Designing a nanobody against an SRPBCC domain-containing protein

The target was an SRPBCC domain-containing protein from Eubacteriales.

Target sequence: MAYAEKTVFIERQVTEVFQFVLDGENNKLWRPTVKDIKRMEDKPVGVGTVFIQGMNGPNGMRINADYEIIECDMDKKIVFKVLNGPSLPIGTFSFETQDKGTKVTFSMNEASVIDPARDHHLQKVVDALTGLKEYLESRE

Starting nanobody, numbered sequentially along the chain rather than by an antibody scheme: QVQLQESGGGLVQAGGSLRLSCAVSGITISTAVMYWYRQAPGKQRELVAIITIDGRTKYADSAKGRFTISRDNTKNTVYLQMDNLKPEDTAVYYCNAAVGYVQYWGQGTQVTVSS

Predicted complex (target, then binder):
């Protein structure tokens, strides 16, 4: 099983951070590998919401990384399941109010090892959380 | 070599039905997320339906209640049943298979709905 996690402290209120992350269309603002993303349905984001997400691949190729929200605990936790591929990675965002900001943990796990470099890849994914901190703290 | 071949398109009057098929070779569809997309002239390609590896289905708002995605793993084929068709459903319909991070596309089948 491949696994990685990252924790950052963001000097913003938990509801602001949570709602920004919950809206997956924001991923292109802070995750550098996201090429495009769109919510499949015009409903408010919640459990069952699917985002059609494309990532930048080699030579500009678009790689599907669609995902579904499978758990949504308001201001506390978001769990999503990547829909593409045999490994079907699970991502978890956890949010905790701490002092005057929010502690955010982003973790990824993958039940099977298909490529020996999977741990390194997942670590690069969760390391993007630093970009979320930088983006949110620099706006307004 | 992976190939996806759509069939079942054609001309149909509004209110009618069509069943699209996507015959897949070179991969086993039970290991893939299968999609139907469509593209009308002058418009961006849009997602219509998804069937996940574990068999769950998802639909775009424009398709809900009228279209049904399904698959037959023994025939390695994915279907799109389209009912109560409208002129705005006129488009080229594409089958897409996602295996891991790799995508495979069919060449598309034309659906034309006359009023």
């Amino acid at each position: 099983m491949a696994y990685a996690e990252k924790t950052v402290f963001i000097e913003r209120q938990v509801t602001e951070v949570f709602q920004f992350v919950l809206d997956g269309e924001n991923n292109k603002l802070w995750r550098p590998t996201v090429k495009d993303i769109k919510r499949m349905e015009d409903k408010p984001v919640g459990v069952g919401t699917v985002f059609i997400q494309g990532m930048n691949g080699p030579n500009g190729m678009r790689i599907n990384a669609d995902y579904e929200i499978i758990e949504c605990d308001m201001d506390k936790k978001i769990v999503f399941k990547v829909l593409n591929g045999p490994s079907l990675p699970i991502g978890t965002f956890s949010f905790e109010t701490q002092d005057k900001g929010t502690k955010v943990t982003f973790s990824m796990n993958e039940a099977s090892v298909i490529d020996p470099a999977r741990d390194h890849h997942l670590q690069k994914v969760v390391d993007a959380l630093t970009g979320l901190k930088e983006y949110l703290e620099s706006r307004e | 070599q992976v190939q996806l071949q759509e069939s079942g398109g054609g001309l149909v009057q509004a209110g009618g039905s069509l069943r699209l098929s996507c015959a897949v070779s070179g991969i086993t569809i039970s290991t893939a997320v299968m999609y139907w997309y469509r593209q009308a002239p002058g418009k961006q390609r849009e997602l219509v339906a998804i069937i996940t590896i574990d068999g769950r289905t998802k639909y775009a708002d424009s398709a809900k209640g009228r279209f049904t995605i399904s698959r037959d793993n023994t025939k390695n084929t994915v279907y799109l049943q389209m009912d109560n068709l409208k002129p705005e459903d006129t488009a080229v319909y594409y089958c897409n298979a996602a295996v891991g991070y790799v995508q495979y596309w069919g060449q598309g089948t034309q659906v034309t709905v006359s009023s």

All structures and outcomes described here are computed predictions, and none has been checked by experiment.

The first mutant, V33L+Y59I, lengthened the binder's Val33 in CDR1 and exchanged its aromatic Tyr59 in CDR2 for a branched aliphatic residue. The starting design had no reliable placement on the target, so neither old residue had known partners. With these replacements applied, predicted binding went down. The mutant could not be placed reliably either, leaving no contacts to explain the drop, and the starting design remained the best so far.

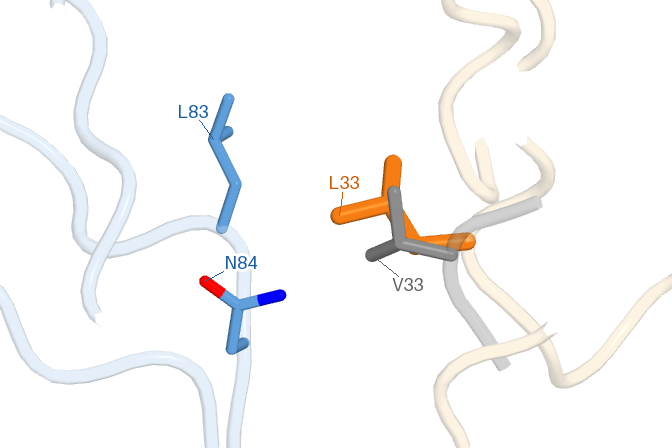
V33L is shown near the target's Leu83 and Asn84, with the old side chain gray, the new one orange and target residues blue. Throughout, dashed lines are the polar contacts of just the one model drawn; the text counts only contacts that most of the models share.

Y35F+G100R removed the hydroxyl from the binder's Tyr35 in CDR1 and put a long, positive side chain at Gly100 in CDR3. Neither position had established contacts. This binder was expected to bind less avidly than the starting design and was set aside. Its position on the target stayed uncertain. Losing a hydrogen-bonding group or restricting a flexible glycine could each have been costly, but the two were not separated.

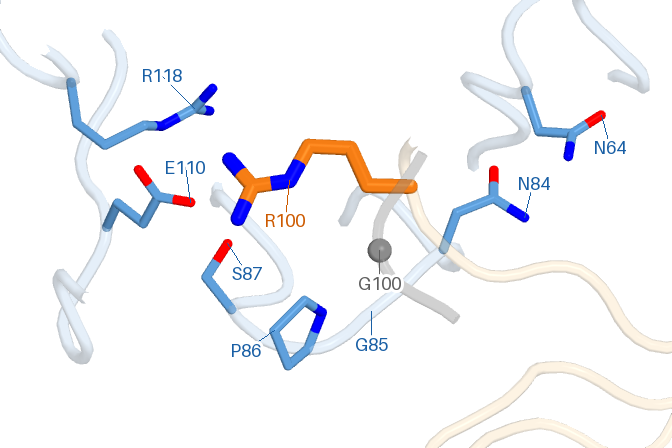
G100R is shown with nearby target residues, including Asn84, Ser87, Glu110 and Arg118.

Y59F+Y101F took the hydroxyls off two binder tyrosines, in CDR2 and CDR3, whose partners were unknown. What this did, basically, was leave predicted binding as it was. There was still no dependable picture of the complex, so the tie said little about either hydroxyl, and the starting design was kept.

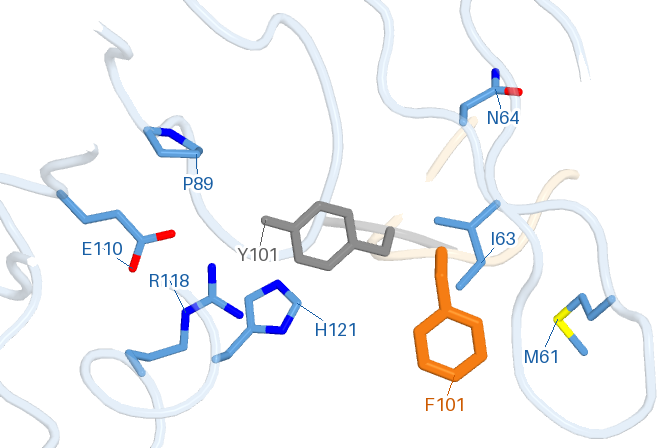
Y101F is shown with nearby target residues, including Met61, Ile63 and Arg118.

V33Y+I50G enlarged the binder's Val33 and stripped the side chain from its Ile50 in CDR2, again with no known contacts to go on. When both were applied, modelled binding fell, and the pair was dropped. No trustworthy arrangement emerged to show whether the added ring or the missing hydrophobic side chain mattered more.

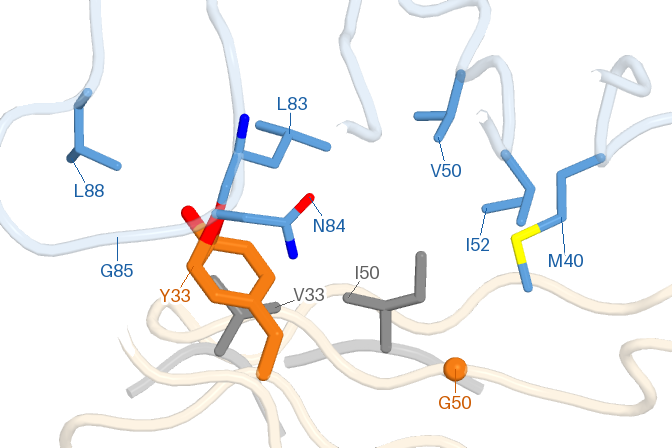
V33Y and I50G are shown near the target's Met40, Val50, Ile52, Leu83 and Asn84.

V33I+I50F revisited the same two binder positions, this time making both larger while keeping them hydrophobic. The mutant was predicted to bind less avidly than the starting design and was discarded. It too lacked a settled position. Every change at Val33 had added bulk and accompanied a loss, which might suggest limited room, although each had come with a second replacement.

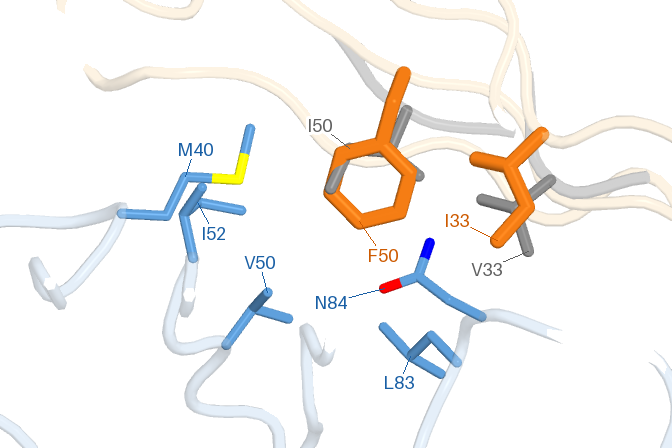
I50F and V33I are shown near the target's Met40, Val50, Ile52, Leu83 and Asn84.

A98Y put a large aromatic side chain in place of the binder's Ala98 in CDR3, which had no assignable partners. Its computed effect was to reduce binding, so alanine stayed. The decline belonged to this one replacement, but the complex was too uncertain to reveal a cause.

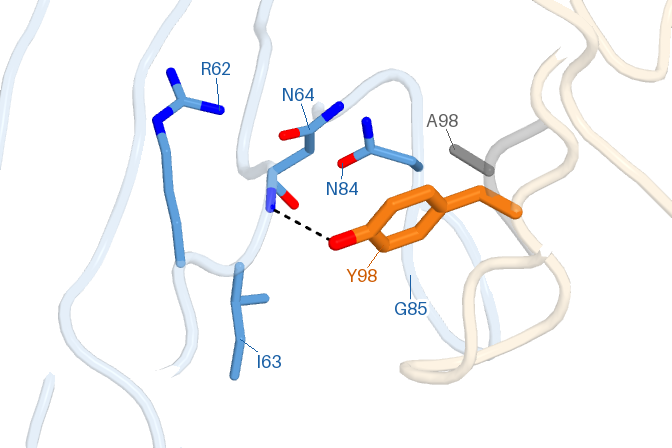
A98Y is shown near the target's Arg62, Ile63, Asn64, Asn84 and Gly85.

Y35F+V99A removed the hydroxyl of the binder's Tyr35 again and shortened its Val99 in CDR3. Neither had defined contacts. With this pair in place, predicted binding declined, and the starting design still stood. The placement remained unresolved. Both mutants carrying Y35F had now fared worse, a hint that the hydroxyl was useful, though neither tested it alone.

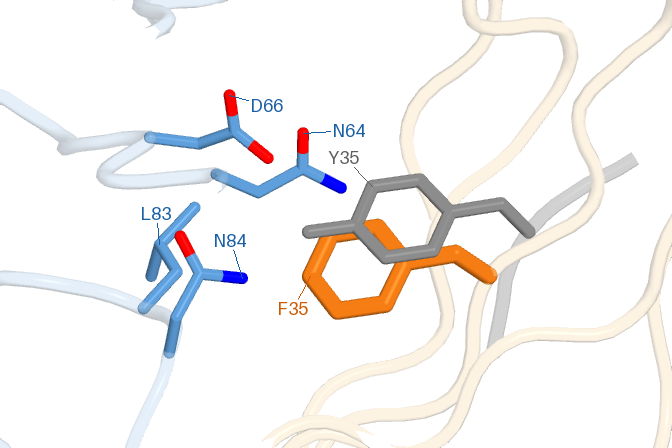
Y35F is shown near the target's Asn64, Asp66, Leu83 and Asn84.

D54E+A98Q lengthened the binder's acidic Asp54 in CDR2 by one carbon and gave Ala98 a flexible amide side chain. Neither old residue had known partners. This binder was expected to bind more avidly than the starting design and became the best design so far. It also took up a defined position on the target. Glu54 formed a salt bridge with the target's Lys81, while Gln98 hydrogen-bonded to both the backbone and side chain of the target's Asn64 and rested against Asn64 and Asn84. An amide can both donate and accept hydrogen bonds, which plausibly suited this polar patch. The credit could not be divided between the two replacements.

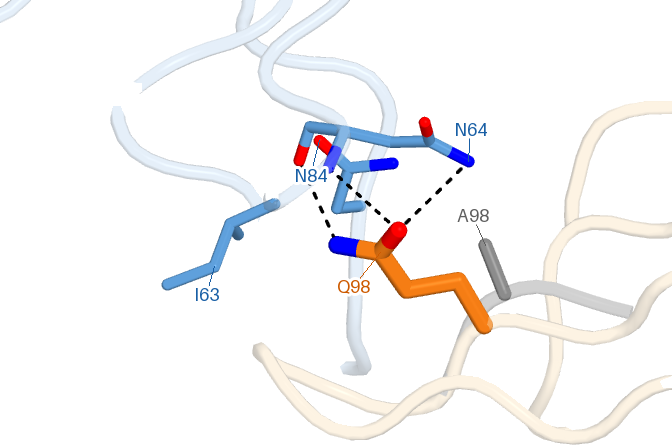
A98Q is shown with the target's Ile63, Asn64 and Asn84.

T57A+V102F, made on that new design, trimmed the binder's Thr57 in CDR2 and enlarged its Val102 in CDR3. Neither had touched the target consistently. What the pair did was boost predicted binding, and both were carried forward. Yet neither new residue made a lasting contact. Elsewhere, the binder's Tyr35 stopped leaning on the target's Asp66, its Asn96 lost a hydrogen bond to the target's Asn64, and its Gln98 drew away from the target's Asn84. The contacts did not explain the gain.

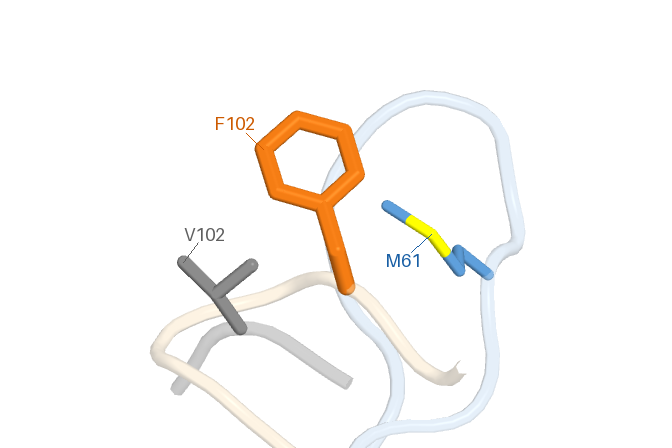
V102F is shown near the target's Met61.

Q98Y+Q103V replaced two glutamines in the binder's CDR3. Gln98 had lain against the target's Asn64 and hydrogen-bonded to its backbone and side chain, while Gln103 had hydrogen-bonded to Asn64 and to the backbone of the target's Arg62. With both replaced, modelled binding went down, and the glutamines were retained. Tyr98 still touched Asn64 and kept a hydrogen bond to it, but lost the one to its backbone. Val103, whose side chain cannot hydrogen-bond, made no steady contact. A new bond from the binder's Tyr101 to the target's Arg118 apparently did not make up for the lost backbone interactions.

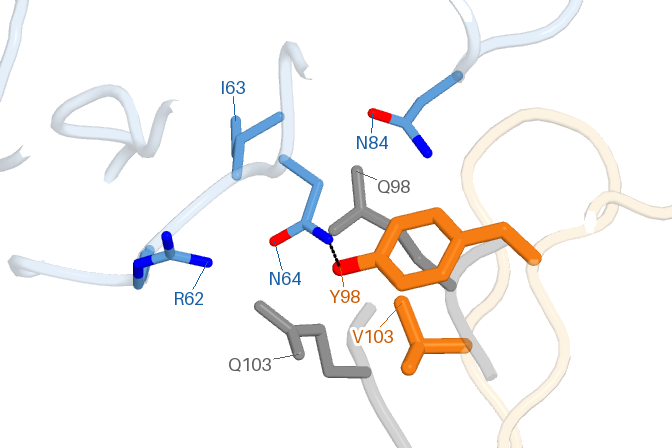
Q98Y and Q103V are shown with the target's Arg62, Ile63, Asn64 and Asn84.

Y35H changed only the binder's Tyr35, which had been hydrogen-bonding to the target's Asn64, Asp66 and Asn84. The mutant was predicted to bind far less avidly than the best design so far and was not kept. It no longer had a reliable placement at all. Histidine is polar but shorter than tyrosine, and probably could not reach the same partners. Together with the earlier phenylalanine mutants, this suggested that the site needed a hydroxyl held at the full length of a tyrosine.

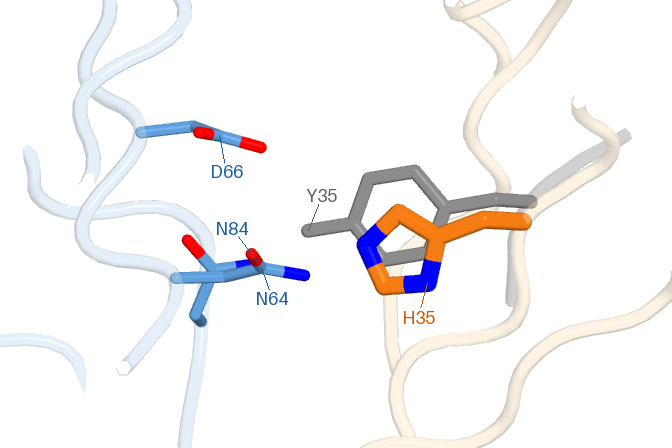
Y35H is shown near the target's Asn64, Asp66 and Asn84.

I29V removed a single methyl group from the binder's Ile29 in CDR1, a residue with no persistent target contact. Its effect was a large boost in predicted binding, and this mutant became the best design so far. Val29 did not engage the target either. The binder's Tyr35 settled back against the target's Asp66, while its Gln98 gave up the side-chain hydrogen bond to the target's Asn64 and kept the backbone one. A change in how CDR1 sat may have helped, but these small shifts did not account for so large a gain.

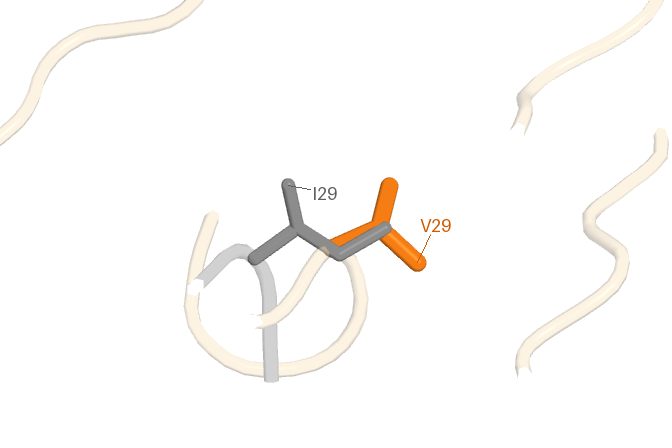
I29V is shown with no target residue close enough to be drawn.

Y59L+Q98I put aliphatic side chains at two binder positions. Tyr59 had only grazed the target's Met40 and Glu41, whereas Gln98 had nestled against the target's Ile63 and Asn64 and bonded to the Asn64 backbone. When these were applied, computed binding fell sharply, and neither was kept. Leu59 grazed the same residues, but Ile98 retained only a nonbonded contact with Asn64. The binder's Val33 also left the target's Leu83, and its Tyr35 lost both the hydrogen bond to Asn64 and the close fit against Asp66. Removing the amide at 98 seemed the likelier cause, though it was not isolated.

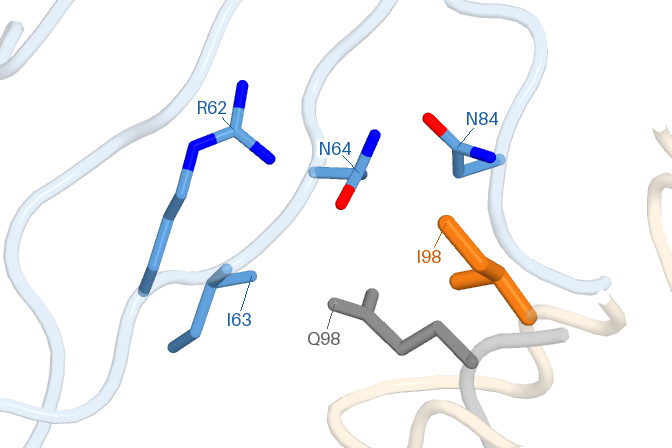
Q98I is shown with the target's Arg62, Ile63, Asn64 and Asn84.

Q98Y was then made alone, again replacing the binder glutamine that touched the target's Ile63 and held the backbone of its Asn64. This binder was expected to bind far less avidly than the best design so far, so Gln98 stayed. Tyr98 lay against Asn64 and found a hydrogen bond to the target's Arg62, but lost Ile63 and the backbone bond. The binder's Gln103 also lost its hydrogen bond to Asn64. The rigid ring probably could not reproduce the amide's geometry, and it seemed to disturb a neighbor as well.

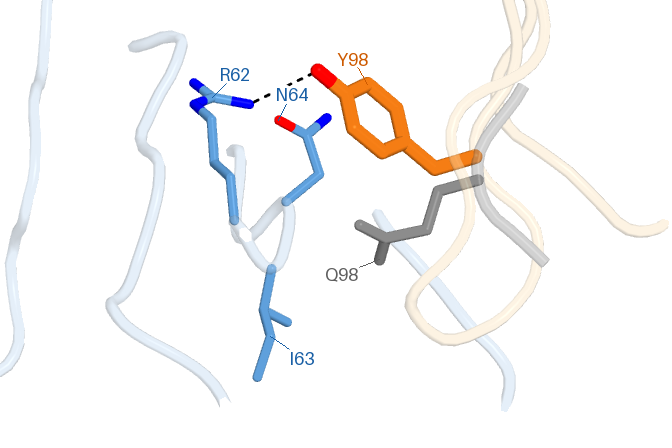
Q98Y is shown with the target's Arg62, Ile63 and Asn64.

E54D+Q98A returned two binder positions to their starting residues. Glu54 had paired with the target's Lys81, and Gln98 had engaged the target's Ile63 and Asn64. The reversal reduced predicted binding and was not adopted. Asp54 still formed the salt bridge, whereas Ala98 merely touched Asn64, with no backbone bond and no contact with Ile63. This suggested that the glutamine mattered more than the length of the acid, although the two had again changed together.

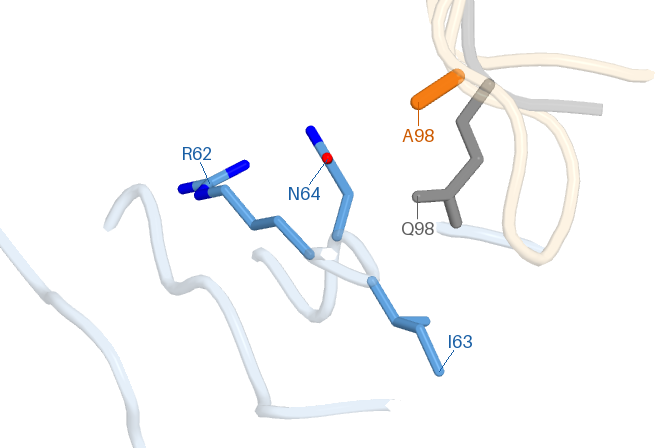
Q98A is shown with the target's Arg62, Ile63 and Asn64.

Y101A removed the ring of the binder's Tyr101 in CDR3, which had rested on the target's Met61 and Ile63. With this replacement, modelled binding stayed about flat, and the best design so far was unchanged. Ala101 only brushed those two residues. The ring's hydrophobic contact therefore seemed to add little, a reminder that a visible contact need not be an important one.

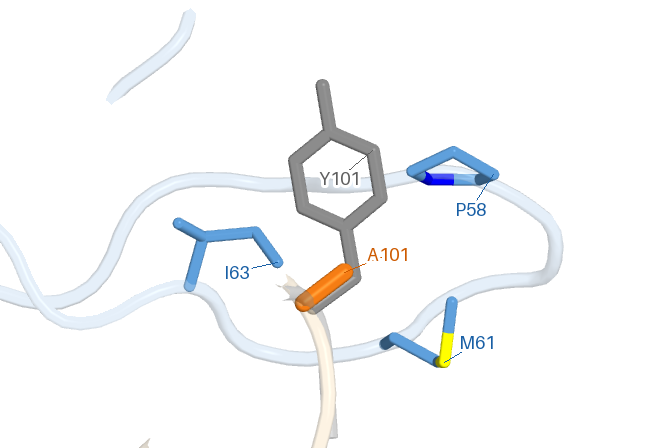
Y101A is shown with the target's Pro58, Met61 and Ile63.

K58Y+Y101I changed the binder's Lys58 in CDR2 along with Tyr101. Lys58 had lain along the target's Met40 and Val50 and formed a salt bridge with its Glu68, while Tyr101 had covered the target's Met61 and Ile63. The mutant was predicted to bind less avidly than the best design so far and was set aside. Tyr58 kept Met40 and Val50, added contact with Glu68 and the target's Leu83, and hydrogen-bonded to Glu68. Ile101 traded Met61 for the target's Pro58. The binder's Tyr35 and Gln98 gained interactions with the target's Asn64, and its Glu54 reached the target's Leu88, but Val33 lost Leu83 and Gln98 lost Ile63. Since position 101 had tolerated alanine, the missing salt bridge was a likely cause, perhaps along with the displacement of Val33.

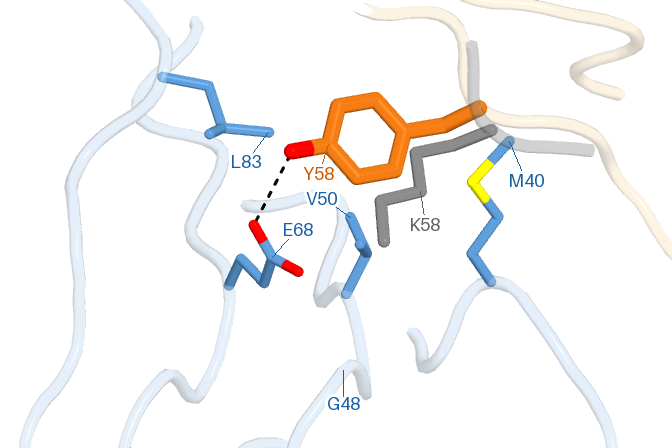
K58Y is shown with the target's Met40, Gly48, Val50, Glu68 and Leu83.

K58Y+Y101F replaced the same binder lysine, the partner of the target's Glu68, while removing only the hydroxyl from Tyr101 beside the target's Met61 and Ile63. What this pair did was greatly reduce predicted binding, and it was discarded. Tyr58 made the same contacts as before, and Phe101 lay against the target's Pro58 and Ile63. Again the binder's Tyr35 and Gln98 gained interactions with the target's Asn64, while its Val33 lost the target's Leu83. The repeat strengthened the inference that a neutral hydrogen bond was a poor substitute for the charge pair, though K58Y was never tested alone. The contacts did not explain why this loss was larger.

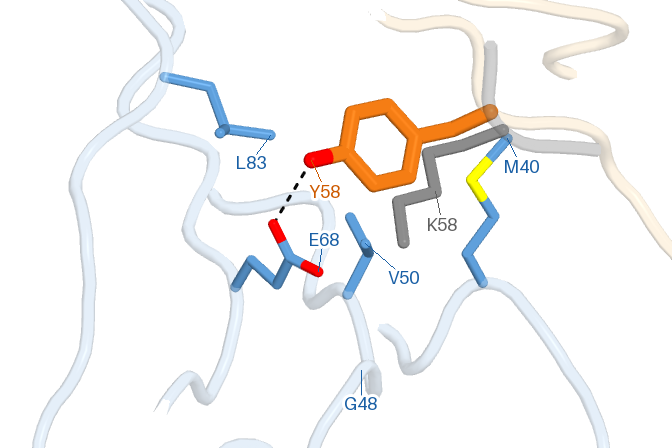
K58Y, from the mutant that also carried Y101F, is shown with the target's Met40, Gly48, Val50, Glu68 and Leu83.

The best design overall carried I29V+D54E+T57A+A98Q+V102F. It was predicted to bind far better than the starting nanobody, with a confidently modelled interface.

Final sequence: QVQLQESGGGLVQAGGSLRLSCAVSGITVSTAVMYWYRQAPGKQRELVAIITIEGRAKYADSAKGRFTISRDNTKNTVYLQMDNLKPEDTAVYYCNAQVGYFQYWGQGTQVTVSS

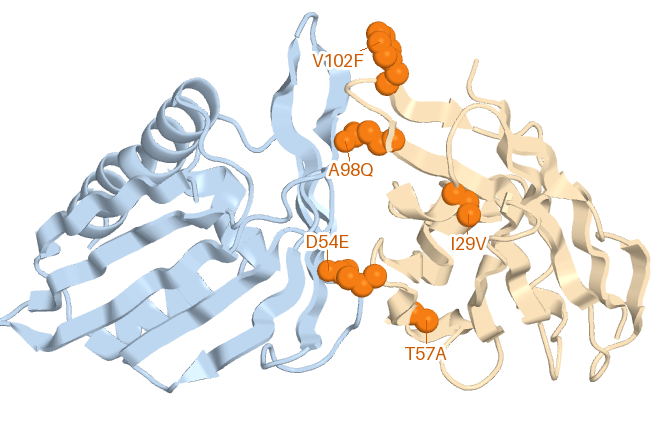
The final complex is shown with the target pale blue, the binder pale orange and the side chains that differ from the start as orange spheres.

Above all, the predictions favored well-placed polar groups facing the target's Asn64, Asp66 and Asn84. The binder's Tyr35 hydrogen-bonded to all three, its Gln98 held the Asn64 backbone, and its Gln103 added another bond to Asn64. Tyrosine at 35 and glutamine at 98 had the strongest support, each from a single replacement that greatly lowered predicted binding.

They also favored complementary charges in CDR2: an acid at 54 for the target's Lys81, and lysine at 58 for its Glu68, which the binder's Arg56 also engaged. In the framework, the binder's Lys64 paired with the target's Glu41, and its Asp61 bonded to the backbone of the target's Asp42. These two residues and Arg56 each sat near a like charge too, and none was varied.

Around these polar contacts, the models favored modest hydrophobic side chains. The binder's Val33 met the target's Leu83 and Asn84, its Thr52 met Leu83, its Leu47 met Met40 and Ile52, and its Ile50 met Met40. Phe102 ended up against the target's Met61, while neighboring position 101 tolerated alanine. Valine at 29 was strongly preferred to isoleucine despite making no steady contact. The changes to avoid, by these predictions, were shortening Tyr35 or putting a ring at 98. On the weaker evidence of paired replacements, the same went for removing the Tyr35 hydroxyl, putting an aliphatic residue at 98 or 103, enlarging Val33, or trading the charge at 58 for more surface contact.